A binder for this site had to meet two chemical demands at once: covering a greasy helical surface built from tryptophan, leucine and methionine, and accommodating the arginines and glycine-containing loops around it. The target was an AbiEi antitoxin C-terminal domain-containing protein from Nocardia, possibly just one domain of it, and the binder was a nanobody of 117 residues. All structures and binding effects described here were inferred by computation, and none was observed experimentally.

Target sequence: MKPGLAQVRDKQFGVFTGWQVLCEYSRAEMREQIDRGVWVRVFRGVYREADSPPTARLRLEAARLFLGVPALVAAYGTAAQLHGFPVRADHVTHVLGAHPARYARLIVHADPIDARALETIQGAVVTGAARTAVDVARTASRAEGLAVIEAAMREGVSHTALVVEWDAQRGRRGRGQADELIDAARAGAVCNPADGSGRPRAACAGGAHRARRSSVSANGSR

Starting nanobody: EVQLVESGGGLVQPGGSLRLSCAASGGILRINPIGWFRQAPGKEREFVAAIFSRSGDTAYADSVKGRFTISADNSKNTAYLQMNSLKPEDTAVYYCAKLDLDDGDDWGQGTLVTVSS

The predicted pose of the binder on its target:
């Protein structure tokens, strides 16, 4: 890769556009790299090297370049990946925007958000941990939603913060599932006092009054 | 159909300045990157600069970086190339083009810039 494009790639988290290529490459050279599979398309006109894994951060920057905007807010599964929450690897990029749109491998959600509930991760604007956990809990499988709620709690998101966020999403699809998963994660936290919850281990592990009892819903989380 | 009309070319002394304009049809600056290219006699057409006005993203060829500035005015549907510290090697016909992110086509007619003492 020529040096100027390599600097652009590194600044843009592993992606570059066709017109950025044209600063140092001819159209024929660009087509050759794409045809040989050395460069692969992330979105129309946005490329990565085949050896660069399409991480959530890379895909978010590709979406920004594709949409031609100065900044994007990552949401749902993409936000969960940036938070380090355990979600299935998904090649669909999820962002917030003023108008809903659906592209191949990119969904723009017109969800409202309080700007005070945003976080910055790796230089990207992301829905906060509580919002992200509730968004995934509403829309993913029960197992994945529970895992994300539990991961958010391990990172310090309180039960109250989850309930406040759930309440703010009144009328949204999947809200009932999110309620159930928040309750299930609380029950698991009561049974696992490792993070200062104050619950006696004996009450959950079948101490003196019953030795072998364990809660499957606690999922063995510490 | 896209129409692009370049203007602002002329004769200038080395070290001088010129401002090129590219009038584009139908709101195209808001949707597509606009690029400037140049072709000197007997040479291949080469990239000069591009702008995507919605995002503010720009790119420059190394040979013009620091001397040329690309800008856009969406209210006038016009892209501009401010050329400062001009050198004889900047002498060429300058073209603007609509860039698809993958392709560039729909070229203007070109405007001649001559840098000569």
């Amino acid at each position: 890769m020529k040096p100027g494009l390599a600097q652009v790639r590194d600044k843009q988290f592993g992606v570059f556009t066709g017109w950025q290529v044209l600063c140092e490459y001819s159209r024929a050279e660009m087509r050759e790299q794409i045809d040989r599979g050395v460069w692969v398309r992330v979105f129309r006109g946005v490329y990565r090297e085949a050896d660069s894994p399409p991480t959530a951060r890379l895909r978010l920057e590709a979406a920004r370049l594709f949409l031609g905007v100065p900044a994007l807010v990552a949401a749902y599964g993409t936000a969960a990946q940036l938070h380090g929450f355990p979600v299935r690897a998904d090649h669909v990029t999820h962002v917030l925007g003023a108008h809903p749109a659906r592209y191949a491998r990119l969904i723009v959600h017109a969800d409202p958000i309080d700007a005070r509930a945003l976080e910055t991760i790796q230089g990207a604007v992301v829905t906060g941990a509580a919002r992200t956990a509730v968004d995934v809990a509403r829309t993913a499988s029960r197992a994945e939603g529970l895992a994300v709620i539990e991961a958010a709690m391990r990172e310090g998101v309180s039960h109250t913060a989850l309930v406040v966020e759930w309440d703010a999403q009144r009328g949204r699809r999947g809200r009932g599932q999110a309620d159930e998963l928040i309750d299930a994660a609380r029950a698991g936290a009561v049974c696992n006092p490792a993070d200062g919850s104050g619950r006696p281990r004996a009450a959950c592990a079948g101490g003196a009054h019953r030795a072998r009892r364990s809660s499957v819903s606690a999922n063995g989380s510490r | 159909e896209v129409q692009l009309v370049e203007s602002g070319g002329g004769l200038v002394q080395p070290g001088g300045s010129l401002r090129l304009s590219c009038a584009a049809s139908g709101g195209i600056l808001r949707i597509n990157p606009i690029g400037w290219f140049r072709q000197a006699p007997g040479k291949e057409r080469e990239f000069v600069a591009a702008i995507f006005s919605r995002s503010g993203d720009t790119a420059y060829a190394d040979s013009v970086k620091g001397r040329f500035t690309i800008s856009a005015d969406n209210s006038k549907n016009t892209a501009y190339l401010q050329m400062n510290s001009l050198k004889p090697e900047d002498t060429a016909v300058y073209y603007c083009a609509k860039l698809d992110l993958d392709d560039g086509d729909d070229w203007g007619q070109g405007t001649l810039v001559t840098v000569s003492s």

Numbering runs sequentially along each chain and follows no antibody scheme. In the starting model, the binder's Pro33, Ala50, Asp57, Ala59 and Leu99 surrounded the target's Trp19, while framework Phe47 lay against the target's Leu22 and Cys23. CDR2 reached the target loop at Gly68 and Val69, and CDR3 met its Arg41, Arg44, Gly45 and Tyr47. Each candidate was made from, and compared with, the best design so far, called the incumbent. Substitutions always refer to the binder.

With isoleucine in place of Ser55, in CDR2, the binder was predicted to bind more loosely. The serine had rested against the target's Gly68 and Val69, with a main-chain hydrogen bond to Gly68. The candidate could not be docked reliably; a bulky, branched side chain may have hindered so close an approach.

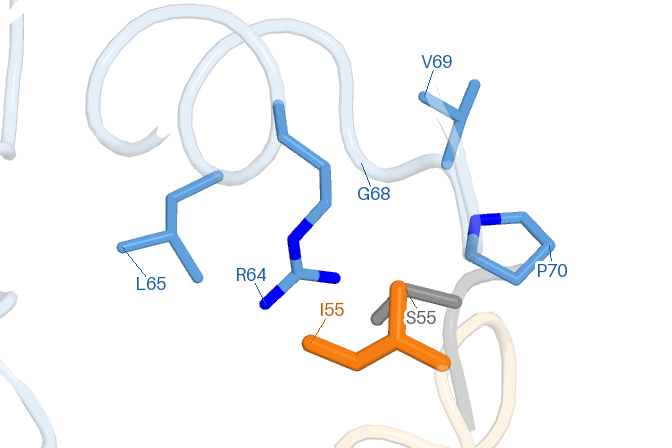
Isoleucine in place of Ser55 near the target's Gly68, Val69 and Pro70, with the old side chain gray, the new one orange and target residues blue. Dashes in these pictures mark polar contacts in a single prediction; a bond that most other predictions lack is treated as absent in the text.

For proline in place of Ser55, the predicted outcome was a loss of affinity. No dependable pose emerged. Proline restricts the backbone and lacks an amide hydrogen, either of which could have disturbed the pairing with the target's Gly68.

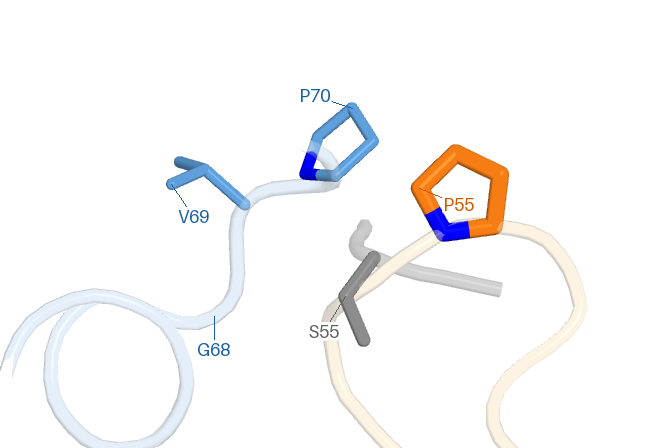
Proline in place of Ser55, laid onto the incumbent's pose near the target's Gly68, Val69 and Pro70.

Isoleucine in place of Ser55, together with proline in place of Ala59 in CDR2, disfavored binding in the model. Ala59 had touched the target's Trp19, but the new placement was too uncertain to interpret. Because the isoleucine had already lost alone, the proline's effect remained unknown.

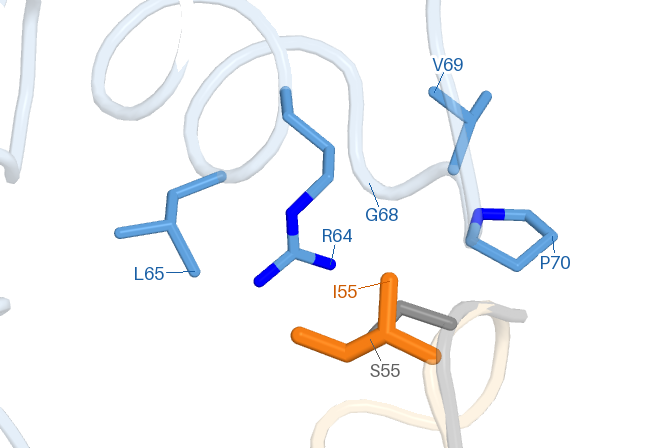
Isoleucine in place of Ser55 near the target's Arg64, Leu65, Gly68 and Val69.

With phenylalanine in place of Leu101, in CDR3, the binder was expected to bind more tightly. Leucine had reached only the target's Arg44 and Gly45, whereas the ring kept Gly45 and spread across Gly18, Trp19, Leu22, Arg27 and Met30. The binder's Phe37 and Phe52 also met the target's Leu22 and Leu67, respectively. Broader nonpolar burial apparently outweighed the lost salt bridge between binder Asp100 and target Arg44. This candidate became the incumbent.

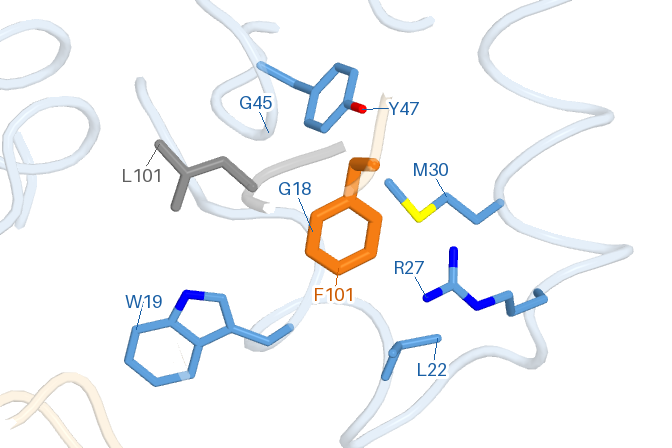
Phenylalanine in place of Leu101, with the old binder laid onto the new pose, beside the target's Trp19, Leu22, Arg27 and Met30.

For methionine in place of Pro33 in CDR1 and isoleucine in place of Thr58 in CDR2, a large loss of affinity was predicted. Pro33 had lain against the target's Trp19, which Thr58 only grazed, and the candidate had no trustworthy pose. Losing the compact proline ring was a plausible cause, although the substitutions were not separated.

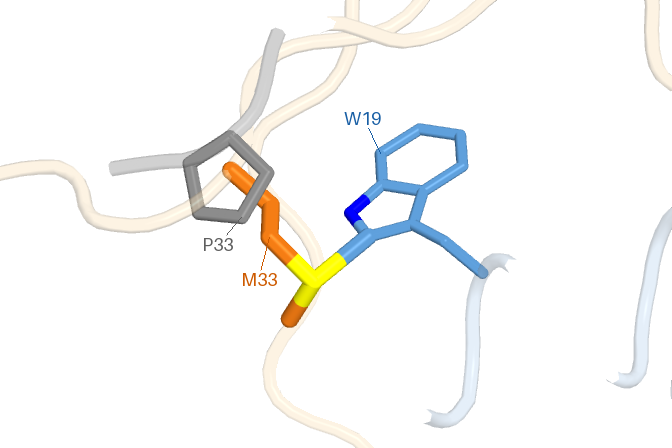
Methionine in place of Pro33 beside the target's Trp19.

Alanine in place of both Ser55 and Phe101 strongly disfavored modelled binding. The complex could not be placed with confidence. A methyl group could hardly cover the target surface from Trp19 to Met30 as the ring had, but the change beside the target's Gly68 may also have contributed.

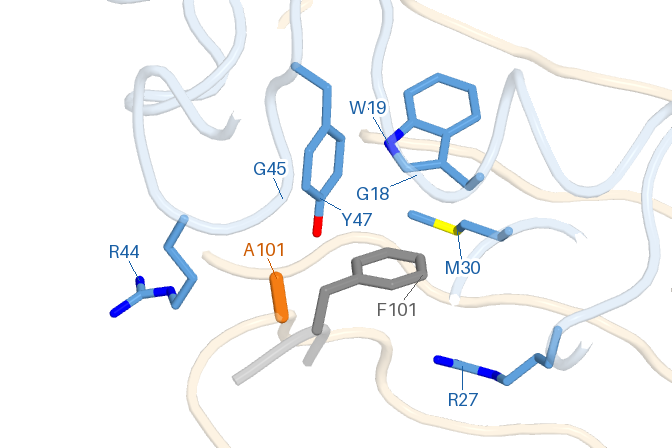
Alanine in place of Phe101, laid onto the incumbent's pose near the target's Trp19, Arg27, Met30 and Gly45.

With asparagine in place of Asp57, in CDR2, the binder was predicted to bind far more loosely. The aspartate had touched the target's Trp19 and formed a salt bridge with its Arg64; the candidate yielded no reliable pose. Since asparagine is nearly the same size but neutral, the negative charge was probably what mattered.

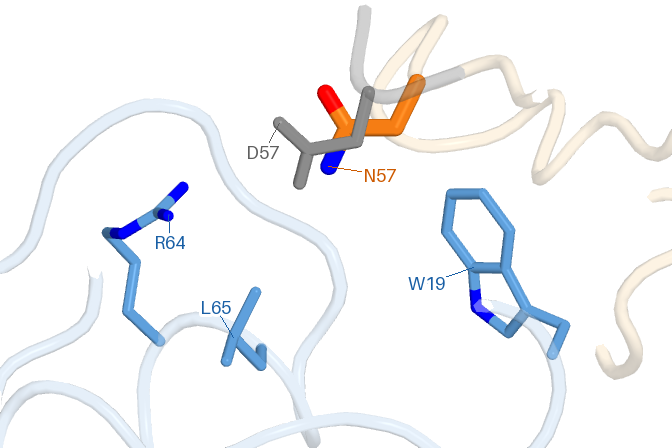
Asparagine in place of Asp57 near the target's Trp19, Arg64 and Leu65.

For threonine in place of both Ser55 and CDR3 Asp100, the computed outcome was a loss of affinity. Thr55 stayed against the target's Gly68 and Val69 but lacked the main-chain hydrogen bond. Position 100, formerly brushing the target's Arg44, made a backbone hydrogen bond to its Arg27. Despite some new contacts, the binder's Phe37 and Phe47 left the target's Leu22 and Phe52 left Leu67, suggesting a shift that sacrificed nonpolar packing.

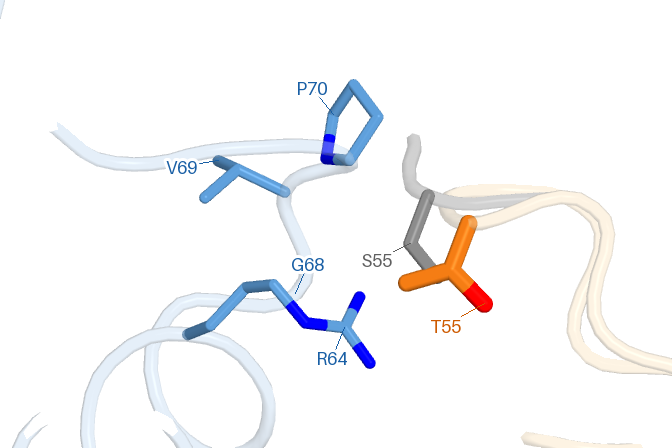
Threonine in place of Ser55 near the target's Arg64, Gly68, Val69 and Pro70.

Leucine in place of Phe52 in CDR2, with asparagine in place of Asp100, was predicted to disfavor binding. The smaller leucine kept the target's Gly68 but no longer reached Leu67, and Asn100 remained marginal to Arg44. The binder's Asp102 gained a hydrogen bond to the target's Tyr47 while losing contact with Arg44. Reduced packing may have explained the result, though neither substitution was tested alone.

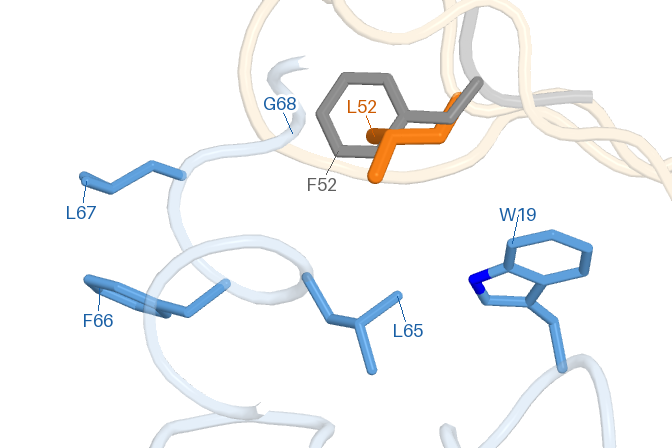
Leucine in place of Phe52 near the target's Trp19, Leu67 and Gly68.

With glutamate in place of Asp57 and methionine in place of CDR3 Leu99, the binder was predicted to bind more tightly. Glu57 preserved the salt bridge to the target's Arg64 while leaving Trp19, and the flexible Met99 touched both Trp19 and Arg27. Framework Phe37 and Phe47 also closed onto Trp19, perhaps offsetting contacts lost by the binder's Phe52, Ser55 and Ala59. The credit could not be divided, and both substitutions entered the new incumbent.

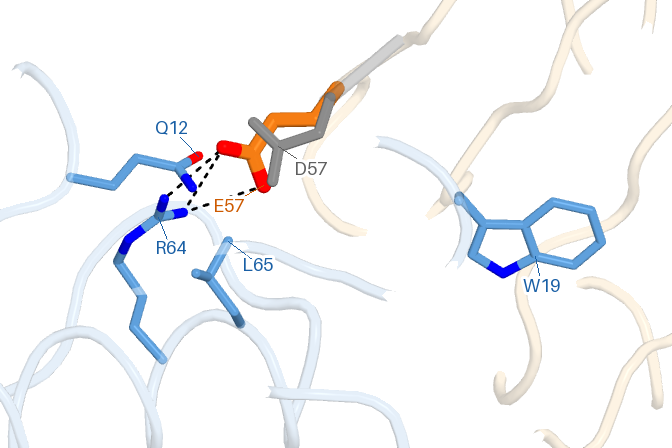
Glutamate in place of Asp57 near the target's Trp19, Arg64 and Leu65.

For glycine in place of Ser53, in CDR2, the predicted outcome was a large loss of affinity. Neither residue held a steady contact with the target, and only the touch between binder Phe101 and target Gly45 disappeared. The contacts did not explain so large an effect; a more mobile loop was one possibility.

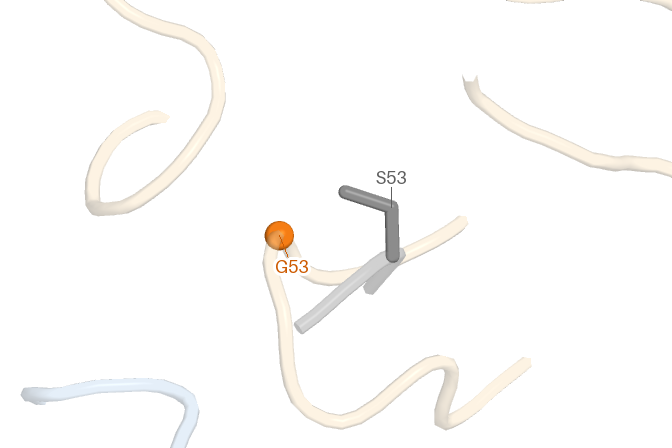
Glycine in place of Ser53, with no target residue close enough to be drawn.

Proline in place of Arg54 in CDR2, with serine in place of Asp100, strongly disfavored computed binding. Both residues at position 54 only skimmed the target loop around Gly68. Asp100, which in this incumbent again formed a salt bridge with the target's Arg44, gave way to a serine with a backbone hydrogen bond to Arg27. Binder Phe101 reached the target's Arg31 and Ile34, but Phe37 and Phe47 lost Trp19, and Phe37 also lost Leu22. As with Thr100, the move toward Arg27 coincided with poorer framework packing.

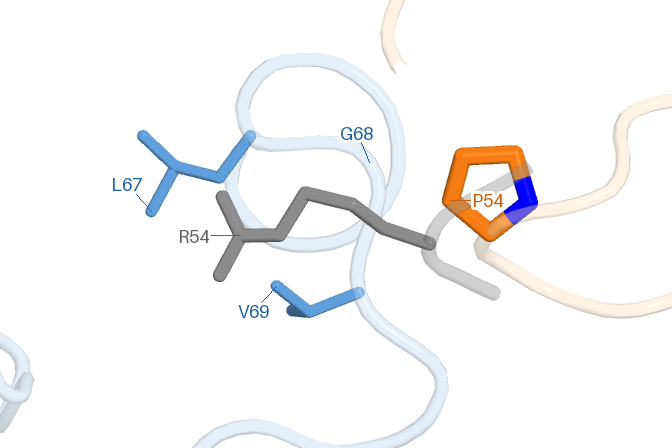
Proline in place of Arg54 near the target's Leu67, Gly68 and Val69.

With histidine in place of Arg54 and leucine in place of Phe101, the binder was expected to bind far more loosely. No credible pose was obtained. Returning to leucine presumably gave up the ring's coverage of the target's Trp19, Leu22 and Met30, but removal of the arginine could also have been responsible.

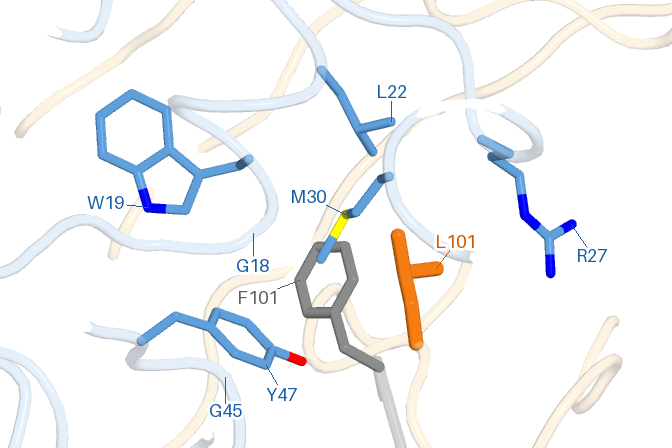
Leucine in place of Phe101 near the target's Gly18, Trp19, Leu22 and Met30.

For threonine in place of Arg54 alone, a large loss of affinity was computed. The arginine had only grazed the target from Leu67 to Pro70, and threonine did much the same, missing Leu67. The contacts therefore offered little explanation, but the result implied that losing Arg54 might have contributed in both preceding candidates.

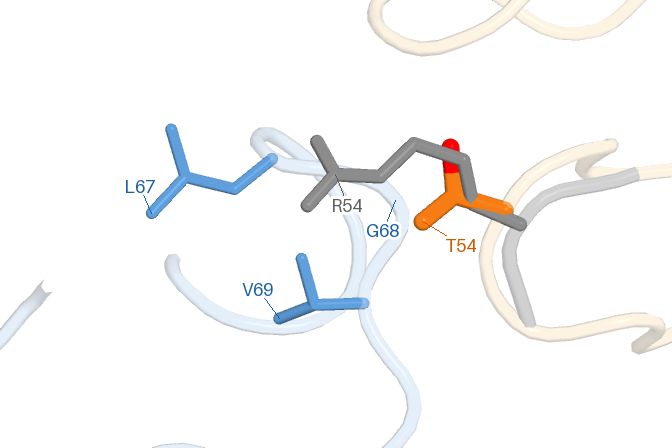
Threonine in place of Arg54 near the target's Leu67, Gly68 and Val69.

Tyrosine in place of both Asp100 and Phe101 was predicted to disfavor binding strongly. The candidate's placement was unreliable. Tyr100 removed the charge that had paired with the target's Arg44, and Tyr101 brought a hydroxyl to a largely nonpolar patch. The added bulk or the cost of burying that hydroxyl may have been at fault.

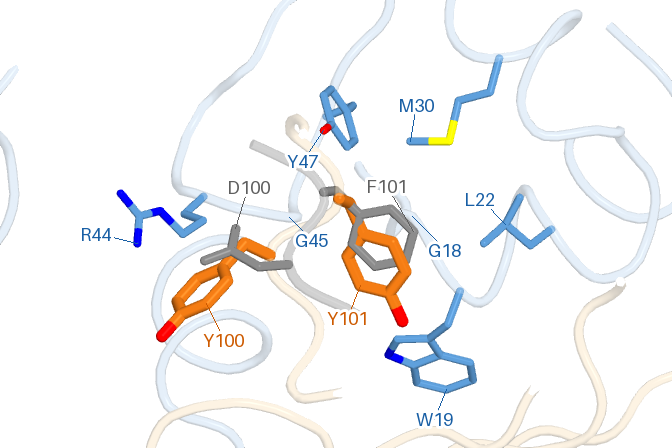
Tyrosine in place of Asp100 and Phe101 near the target's Trp19, Leu22, Met30 and Arg44.

With histidine in place of Asp100 and glutamine in place of Asp102, both in CDR3, the binder was predicted to bind more tightly. His100 gave up the salt bridge and only brushed the target's Arg44, while Gln102 exchanged a salt bridge to Arg41 for a hydrogen bond. Binder Asn32 gained a hydrogen bond to the backbone of the target's Gly68 as Ser55 lost its own, and binder Met99 and Asp105 released Arg27. The contacts did not readily explain the gain, although fewer clustered carboxylates may have reduced repulsion and desolvation costs. Both substitutions were retained.

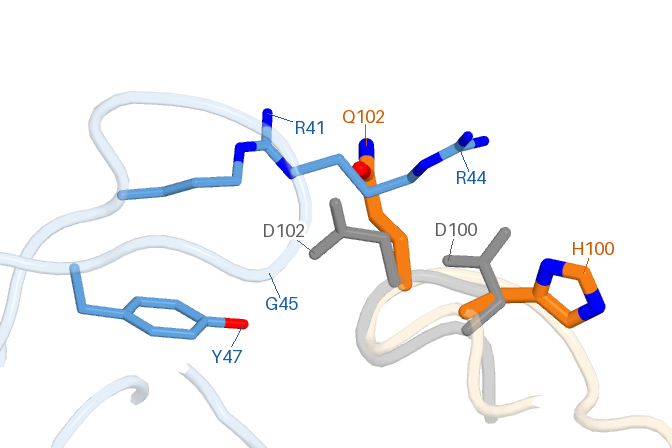
Histidine in place of Asp100 and glutamine in place of Asp102 near the target's Arg41, Arg44 and Tyr47.

This candidate was the best overall, carrying Glu57, Met99, His100, Phe101 and Gln102. Its predicted binding was far better than that of the starting nanobody, although the modelled interface was only moderately confident.

Final nanobody: EVQLVESGGGLVQPGGSLRLSCAASGGILRINPIGWFRQAPGKEREFVAAIFSRSGETAYADSVKGRFTISADNSKNTAYLQMNSLKPEDTAVYYCAKMHFQDGDDWGQGTLVTVSS

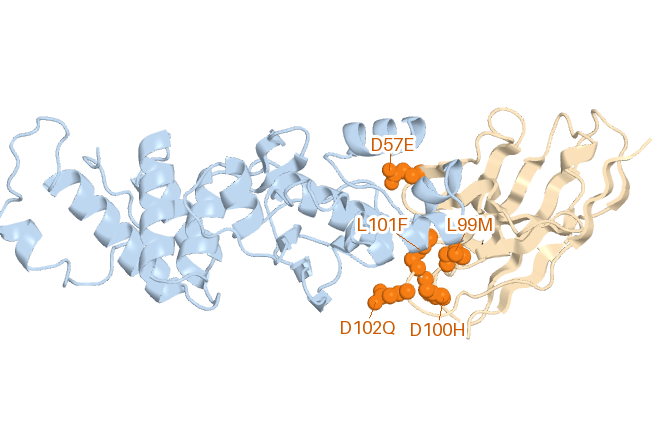
The final complex, with the target pale blue, the binder pale orange and side chains that differ from the start shown as orange spheres.

The predictions favored a nonpolar enclosure of the target's Trp19 and Leu22, supplied by the binder's Pro33, Phe37, Phe47, Ala50, Phe52, Met99 and especially Phe101, whose ring also reached Met30. They favored a carboxylate at binder position 57 facing the target's Arg64, but accepted neutral polar residues at 100 and 102, as the histidine and glutamine pair, near Arg44 and Arg41. Beside the target's Gly68 loop, serine remained the preferred residue at binder position 55.

The predictions argued against isoleucine or proline at 55, neutralizing 57, and combinations that replaced Phe101 or pulled the framework phenylalanines off the target helix. They also favored leaving the binder's Ser53 and Arg54 intact, even though both made little or no contact with the target.